The site on this target, a predicted transcriptional regulator from Eubacteriales, mixes oily helical side chains with acidic and basic ones. The binder, an antibody Fv, has to cover the nonpolar surface without burying charges that lack a partner.

Target sequence: MDLQTLLDSRKITKYHLSKISGVPKTTVMDICSGKSSLHKCSAKTVQQLARALDCTMEDIMELGGIPAKPVRKRFSC

Starting heavy and light chains: VH: EVQLVQSGAEVKKPGESLKISCKGSGYTTPLLPIHWVRQAPGQRLEWMGSILLGDSEPAYNQKFKDRFVFSLDTSVSTAYLQISSLKAEDTAVYYCARSGAIIGLYWGQGTTVTVSS VL: DIQMTQSPSSVSASVGDRVTITCSASQGISTFLNWYQQKPGKAPKLLIYHASRLDSGVPSRFSGSGSGTDFTLTISSLQPEDFATYYCQYDGSTPWTFGGGTKLEIK

Numbering is sequential along each chain. Every structure and outcome here is a computer prediction, not a laboratory measurement. Each candidate is built from, and compared with, the best design so far, called the incumbent.

## Candidate 1

Problem: What happens on changing light-chain Phe32 to Gly in CDR-L1 and Arg53 to Tyr in CDR-L2?

Solution: Predicted affinity decreases sharply, and no reliable pose emerges. In the incumbent, Phe32 rests against target Met1, Ser9 and Arg10, while Arg53 forms salt bridges with target Asp59 and Glu62. Removing either the ring or the charge could be responsible.

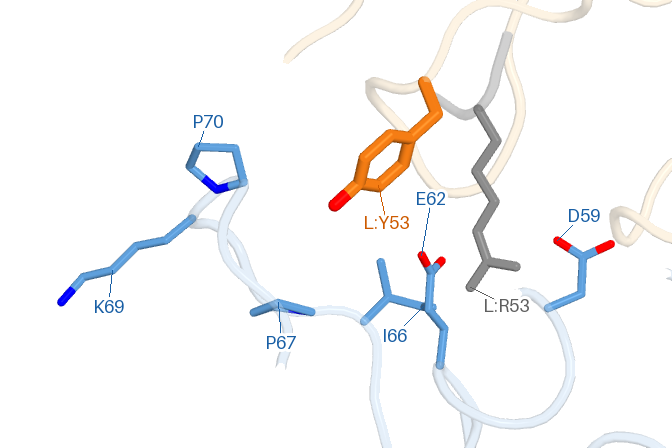
Light-chain Arg53 to Tyr near target Asp59 and Glu62, with the old side chain gray, the new one orange and target residues blue. In every panel, a dashed line is a polar contact in that particular model; only those that persist from model to model count as bonds in the text.

## Candidate 2

Problem: How does the design fare with light-chain Leu33 to Phe in CDR-L1 and Trp96 to Tyr in CDR-L3?

Solution: Predicted binding is stronger, and this becomes the incumbent. Neither residue at light-chain position 33 holds a steady target contact, and Tyr96, like the tryptophan, only grazes target Arg10. The contacts do not explain the gain.

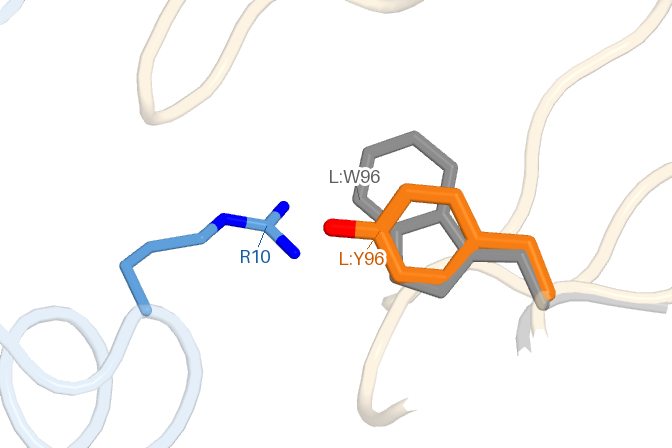
Light-chain Trp96 to Tyr beside target Arg10.

## Candidate 3

Problem: What follows from heavy-chain Pro33 to Phe in CDR-H1 with light-chain Asp91 to Ser in CDR-L3?

Solution: The candidate comes out far behind in the prediction. The new ring reaches target Arg10, which the proline did not. Ser91 keeps the backbone hydrogen bond to that arginine but loses the salt bridge, and heavy-chain Tyr27 and Thr29 lose their hydrogen bonds to the target backbone. Leaving the arginine without its countercharge is a plausible cause.

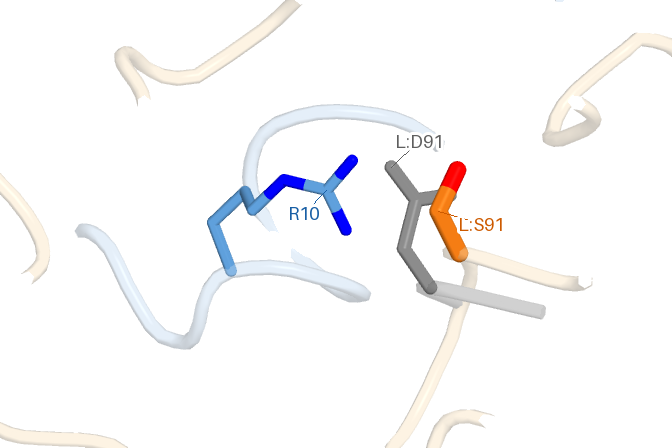
Light-chain Asp91 to Ser beside target Arg10.

## Candidate 4

Problem: What is the effect of heavy-chain Leu52 to Phe and Gly54 to Leu, both in CDR-H2?

Solution: Predicted affinity increases, and both replacements are kept. Neither position had a steady target contact before. Now Leu54 lies against target His16, and Phe52 brushes target Arg10 and Lys11. The added packing may outweigh losses elsewhere: heavy-chain Tyr27 leaves target Arg51, and heavy-chain Arg98 loses its salt bridge to target Asp54.

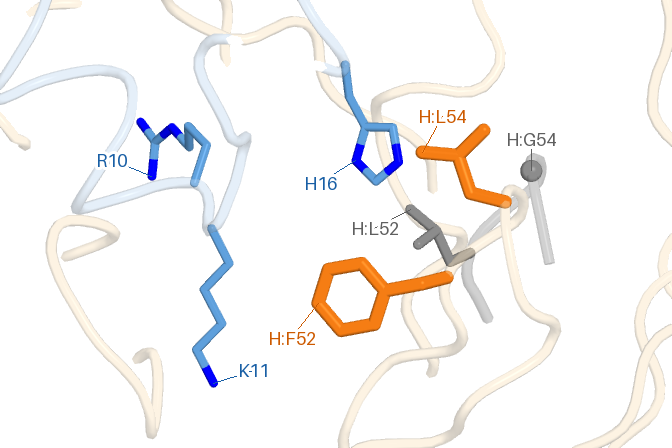
Heavy-chain Leu52 to Phe and Gly54 to Leu with target Arg10, Lys11 and His16.

## Candidate 5

Problem: Where do heavy-chain Pro30 to Tyr in CDR-H1 and light-chain Arg53 to Gln leave the design?

Solution: Predicted binding is weaker, so the incumbent stays. The proline nestled against target Ile20, whereas the tyrosine finds no lasting contact. Neutral glutamine offers a hydrogen bond to target Glu62 in place of the salt bridges to Asp59 and Glu62. Either loss could matter.

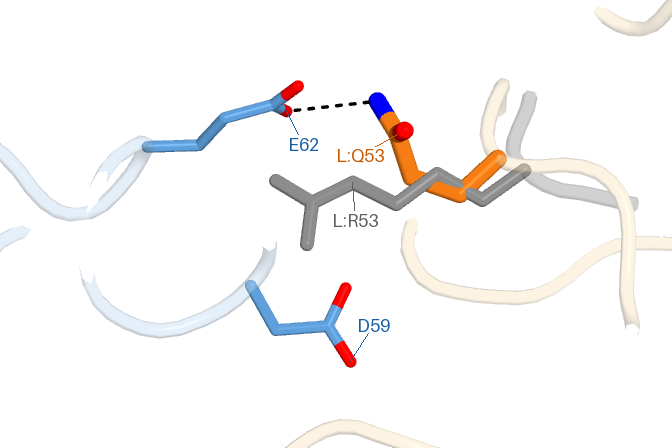
Light-chain Arg53 to Gln near target Asp59 and Glu62.

## Candidate 6

Problem: What comes of heavy-chain Leu54 to Asp together with light-chain Tyr96 to Phe?

Solution: Predicted affinity decreases, and neither replacement is kept. Aspartate trades the leucine's packing on target His16 for a hydrogen bond, which may not repay the cost of pulling a charge out of water. Phe96 also loses the tyrosine's faint contact with target Ser9 and Arg10.

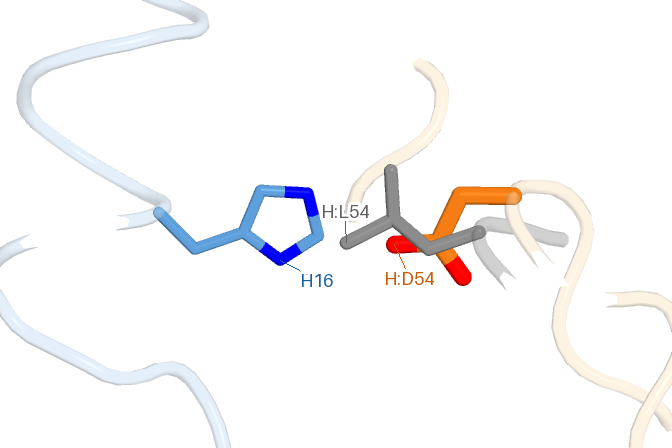
Heavy-chain Leu54 to Asp beside target His16.

## Candidate 7

Problem: How do heavy-chain Thr28 to Val in CDR-H1 and light-chain Tyr96 to His compare with the incumbent?

Solution: Predicted binding is essentially unchanged, and the incumbent remains. Valine lacks the hydroxyl with which Thr28 bonded to the backbone of target Arg51, and His96 makes no steady target contact. That hydrogen bond and the tyrosine's glancing contacts both seem dispensable in this design.

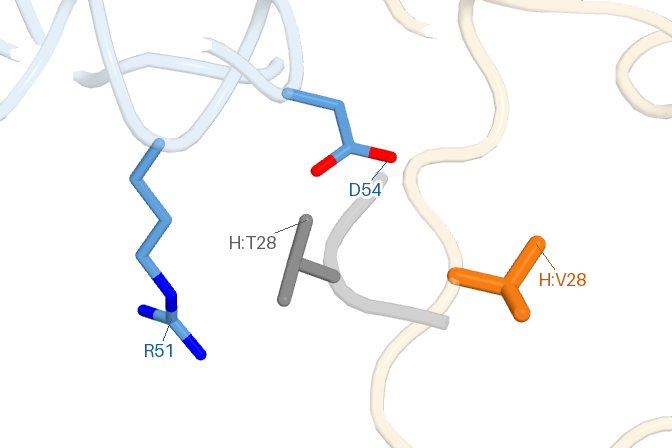
Heavy-chain Thr28 to Val near target Arg51 and Asp54.

## Candidate 8

Problem: What does heavy-chain Ala101 to Glu, in CDR-H3, do on its own?

Solution: Predicted binding is far weaker, with no dependable pose. The incumbent's alanine tucks against target Leu6 and Leu53, while its backbone hydrogen-bonds to Arg10 and Leu53. Glutamate is probably too large and too polar for this oily spot.

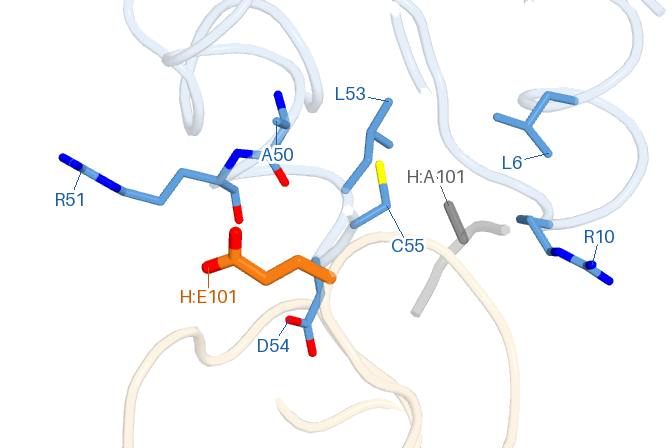
Heavy-chain Ala101 to Glu, laid onto the incumbent's pose, among target residues including Leu6, Arg10 and Leu53.

## Candidate 9

Problem: What results from heavy-chain Ser99 to Leu, in the same loop?

Solution: It comes out behind in the prediction and is dropped. The serine only skimmed target Asp54, whereas leucine presses against target Arg10. The added contact does not explain the decline, though extra bulk might crowd the arginine or the loop.

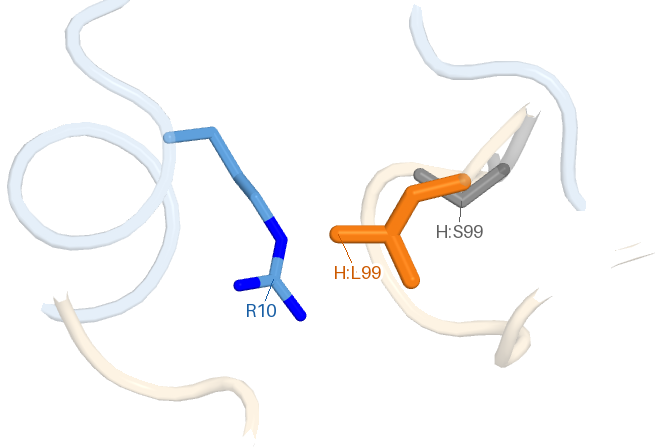
Heavy-chain Ser99 to Leu beside target Arg10.

## Candidate 10

Problem: What happens with heavy-chain Leu31 to Ser in CDR-H1 and light-chain Tyr49 to Arg in the framework?

Solution: Predicted affinity decreases steeply, and the pose becomes uncertain. The incumbent's Leu31 sits among target Ile12, His16, Leu17, Ile20 and Ala52, a largely nonpolar patch that serine is poorly suited to cover. Tyr49 both touches and hydrogen-bonds to target Asp59. Their separate shares of the loss are unknown.

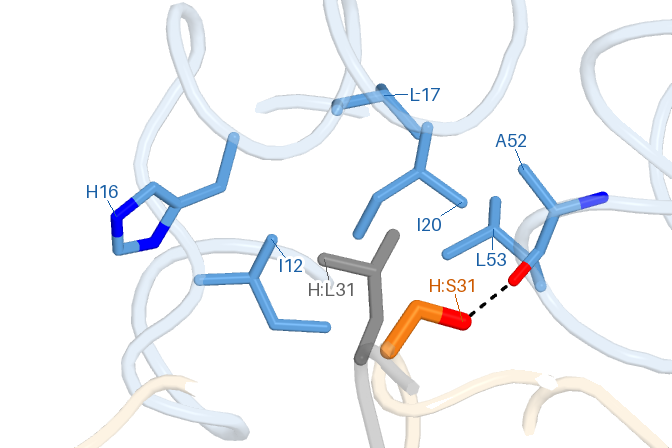
Heavy-chain Leu31 to Ser among target Ile12, His16, Leu17, Ile20, Ala52 and Leu53.

## Candidate 11

Problem: How does heavy-chain Pro33 to Phe fare alone?

Solution: It comes out ahead in the prediction and becomes the incumbent. Where proline made no steady contact, the ring lies against target Arg10, and aromatic faces generally suit arginine. Light-chain Tyr96 gains a hydrogen bond to Arg10, and the backbone of light-chain Gly92 gains one to target Ser9, although some packing on target His16, Leu53 and Leu63 is lost. This points to light-chain Asp91 to Ser as the liability in candidate 3, with the caveat that CDR-H2 has since changed.

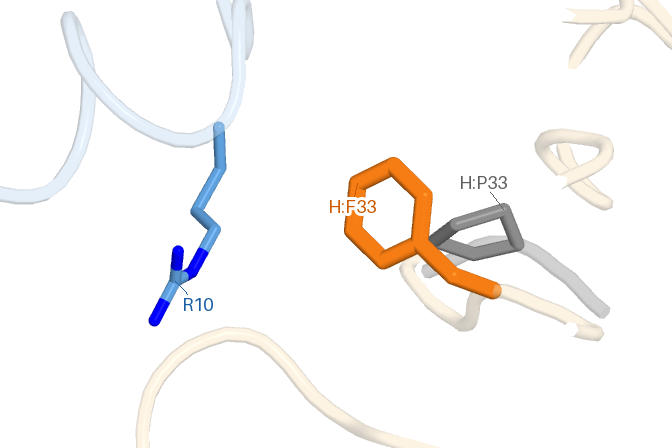
Heavy-chain Pro33 to Phe beside target Arg10.

## Candidate 12

Problem: What follows from heavy-chain Thr29 to Val in CDR-H1 and Leu54 to Gln?

Solution: Predicted binding is much weaker, and the incumbent holds. Valine still touches target Ala52 but cannot make the threonine's hydrogen bond to its backbone. Glutamine only brushes target His16 and Ile20, giving up the leucine's packing on His16. Both polar replacements for heavy-chain Leu54 fall behind, which suggests a nonpolar preference, though neither is tested alone.

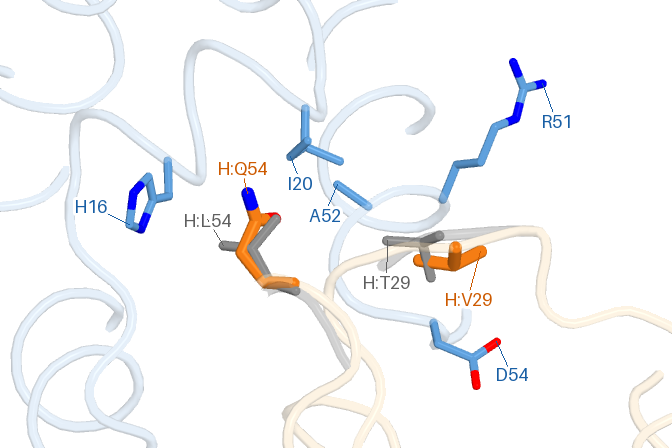
Heavy-chain Thr29 to Val and Leu54 to Gln near target His16, Ile20 and Ala52.

## Candidate 13

Problem: What is the effect of light-chain Arg53 to Lys?

Solution: The prediction is about level, so arginine stays. The incumbent's arginine pairs with target Asp59, while lysine lies along target Glu62 and pairs with that instead. Heavy-chain Ile102 also regains target Leu63. Positive charge appears to matter more than which acid it meets, consistent with the tyrosine and glutamine candidates.

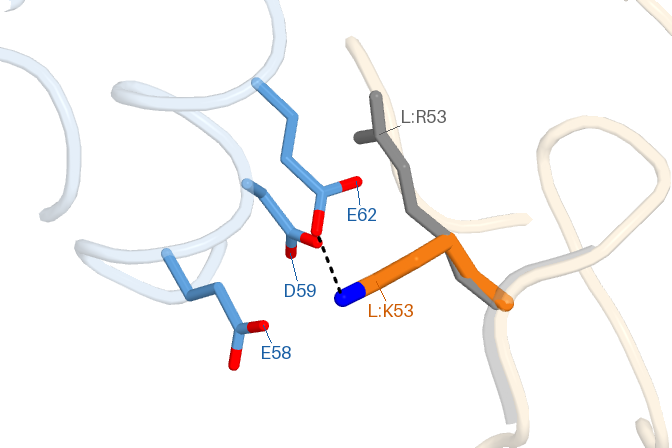
Light-chain Arg53 to Lys near target Glu58, Asp59 and Glu62.

## Candidate 14

Problem: What comes of heavy-chain Ile103 to Arg in CDR-H3 with light-chain Tyr96 to Pro?

Solution: Predicted affinity decreases, and both are set aside. Arginine exchanges the isoleucine's packing on target Cys55 for a salt bridge to target Asp59. Proline loses the tyrosine's hydrogen bond to target Arg10, and light-chain Gly92 lets go of target Ser9. The new charge pair apparently cannot offset these losses.

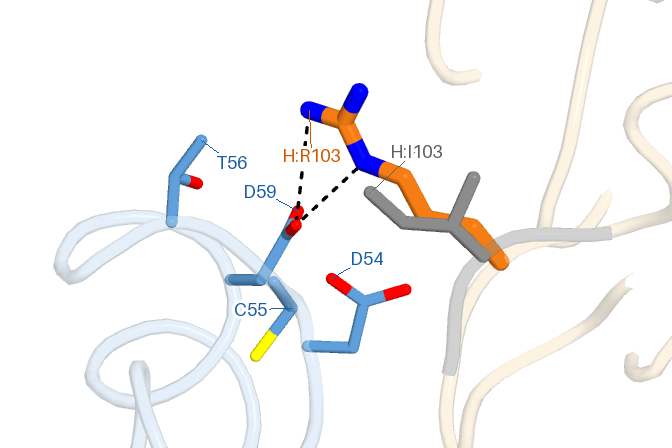
Heavy-chain Ile103 to Arg near target Cys55 and Asp59.

## Candidate 15

Problem: What does heavy-chain Gly100 to Leu do in CDR-H3?

Solution: The candidate comes out far behind in the prediction. Glycine lay lightly against target Arg10, Leu53 and Asp54. Leucine packs against Asp54, but heavy-chain Leu32 loses that residue, and light-chain Phe32 and Gly92 lose target Arg10 and Ser9, respectively. The side chain probably wedges its neighbours out of place.

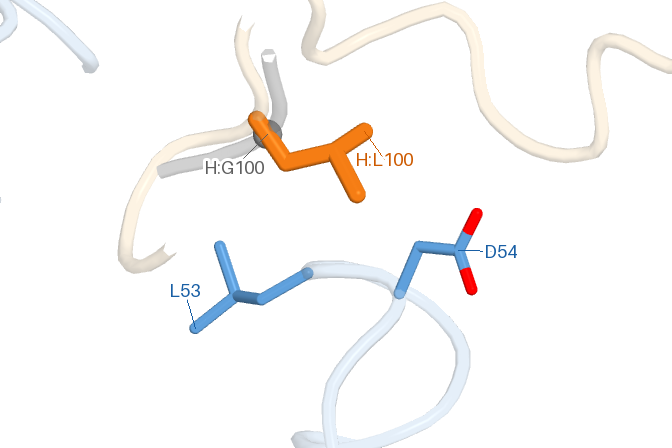
Heavy-chain Gly100 to Leu near target Leu53 and Asp54.

## What the target wants

Candidate 11 is the best overall, far ahead of the start in the prediction and with a confidently modelled interface. It carries heavy-chain Phe33, Phe52 and Leu54, and light-chain Phe33 and Tyr96.

Final sequences: VH: EVQLVQSGAEVKKPGESLKISCKGSGYTTPLLFIHWVRQAPGQRLEWMGSIFLLDSEPAYNQKFKDRFVFSLDTSVSTAYLQISSLKAEDTAVYYCARSGAIIGLYWGQGTTVTVSS VL: DIQMTQSPSSVSASVGDRVTITCSASQGISTFFNWYQQKPGKAPKLLIYHASRLDSGVPSRFSGSGSGTDFTLTISSLQPEDFATYYCQYDGSTPYTFGGGTKLEIK

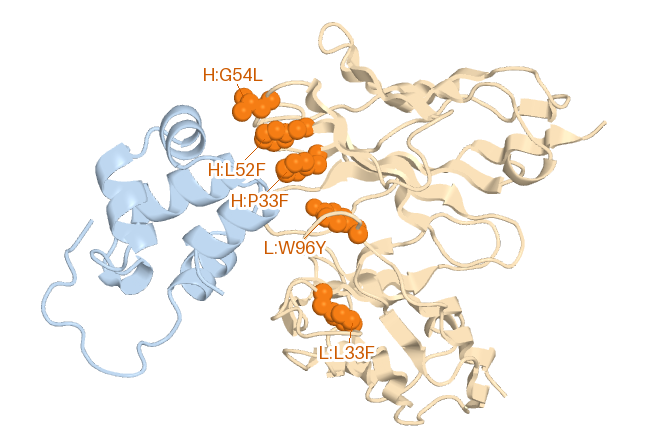
The final complex, with the target pale blue, the binder pale orange and side chains that differ from the start as orange spheres.

The predictions favor surrounding target Arg10 with aromatic rings at heavy-chain 33 and light-chain 32, plus an acid at light-chain 91. They favor small residues at heavy-chain 99 to 101, where the loop meets target Leu6 and Leu53.

Evidence elsewhere comes mostly from paired replacements and is less certain. It favors nonpolar side chains at heavy-chain 30 and 31 for the patch around target Ile20, at heavy-chain 54 for target His16, and at heavy-chain 103 for target Cys55. Heavy-chain 29 seems to need a hydroxyl for the backbone of target Ala52. Target Asp59 and Glu62 are well served by light-chain Tyr49 and a positive charge at light-chain 53.

The predictions argue against adding bulk at heavy-chain 99 to 101, swapping nonpolar packing for polar groups, and removing the charges that partner target Arg10 and the acidic patch.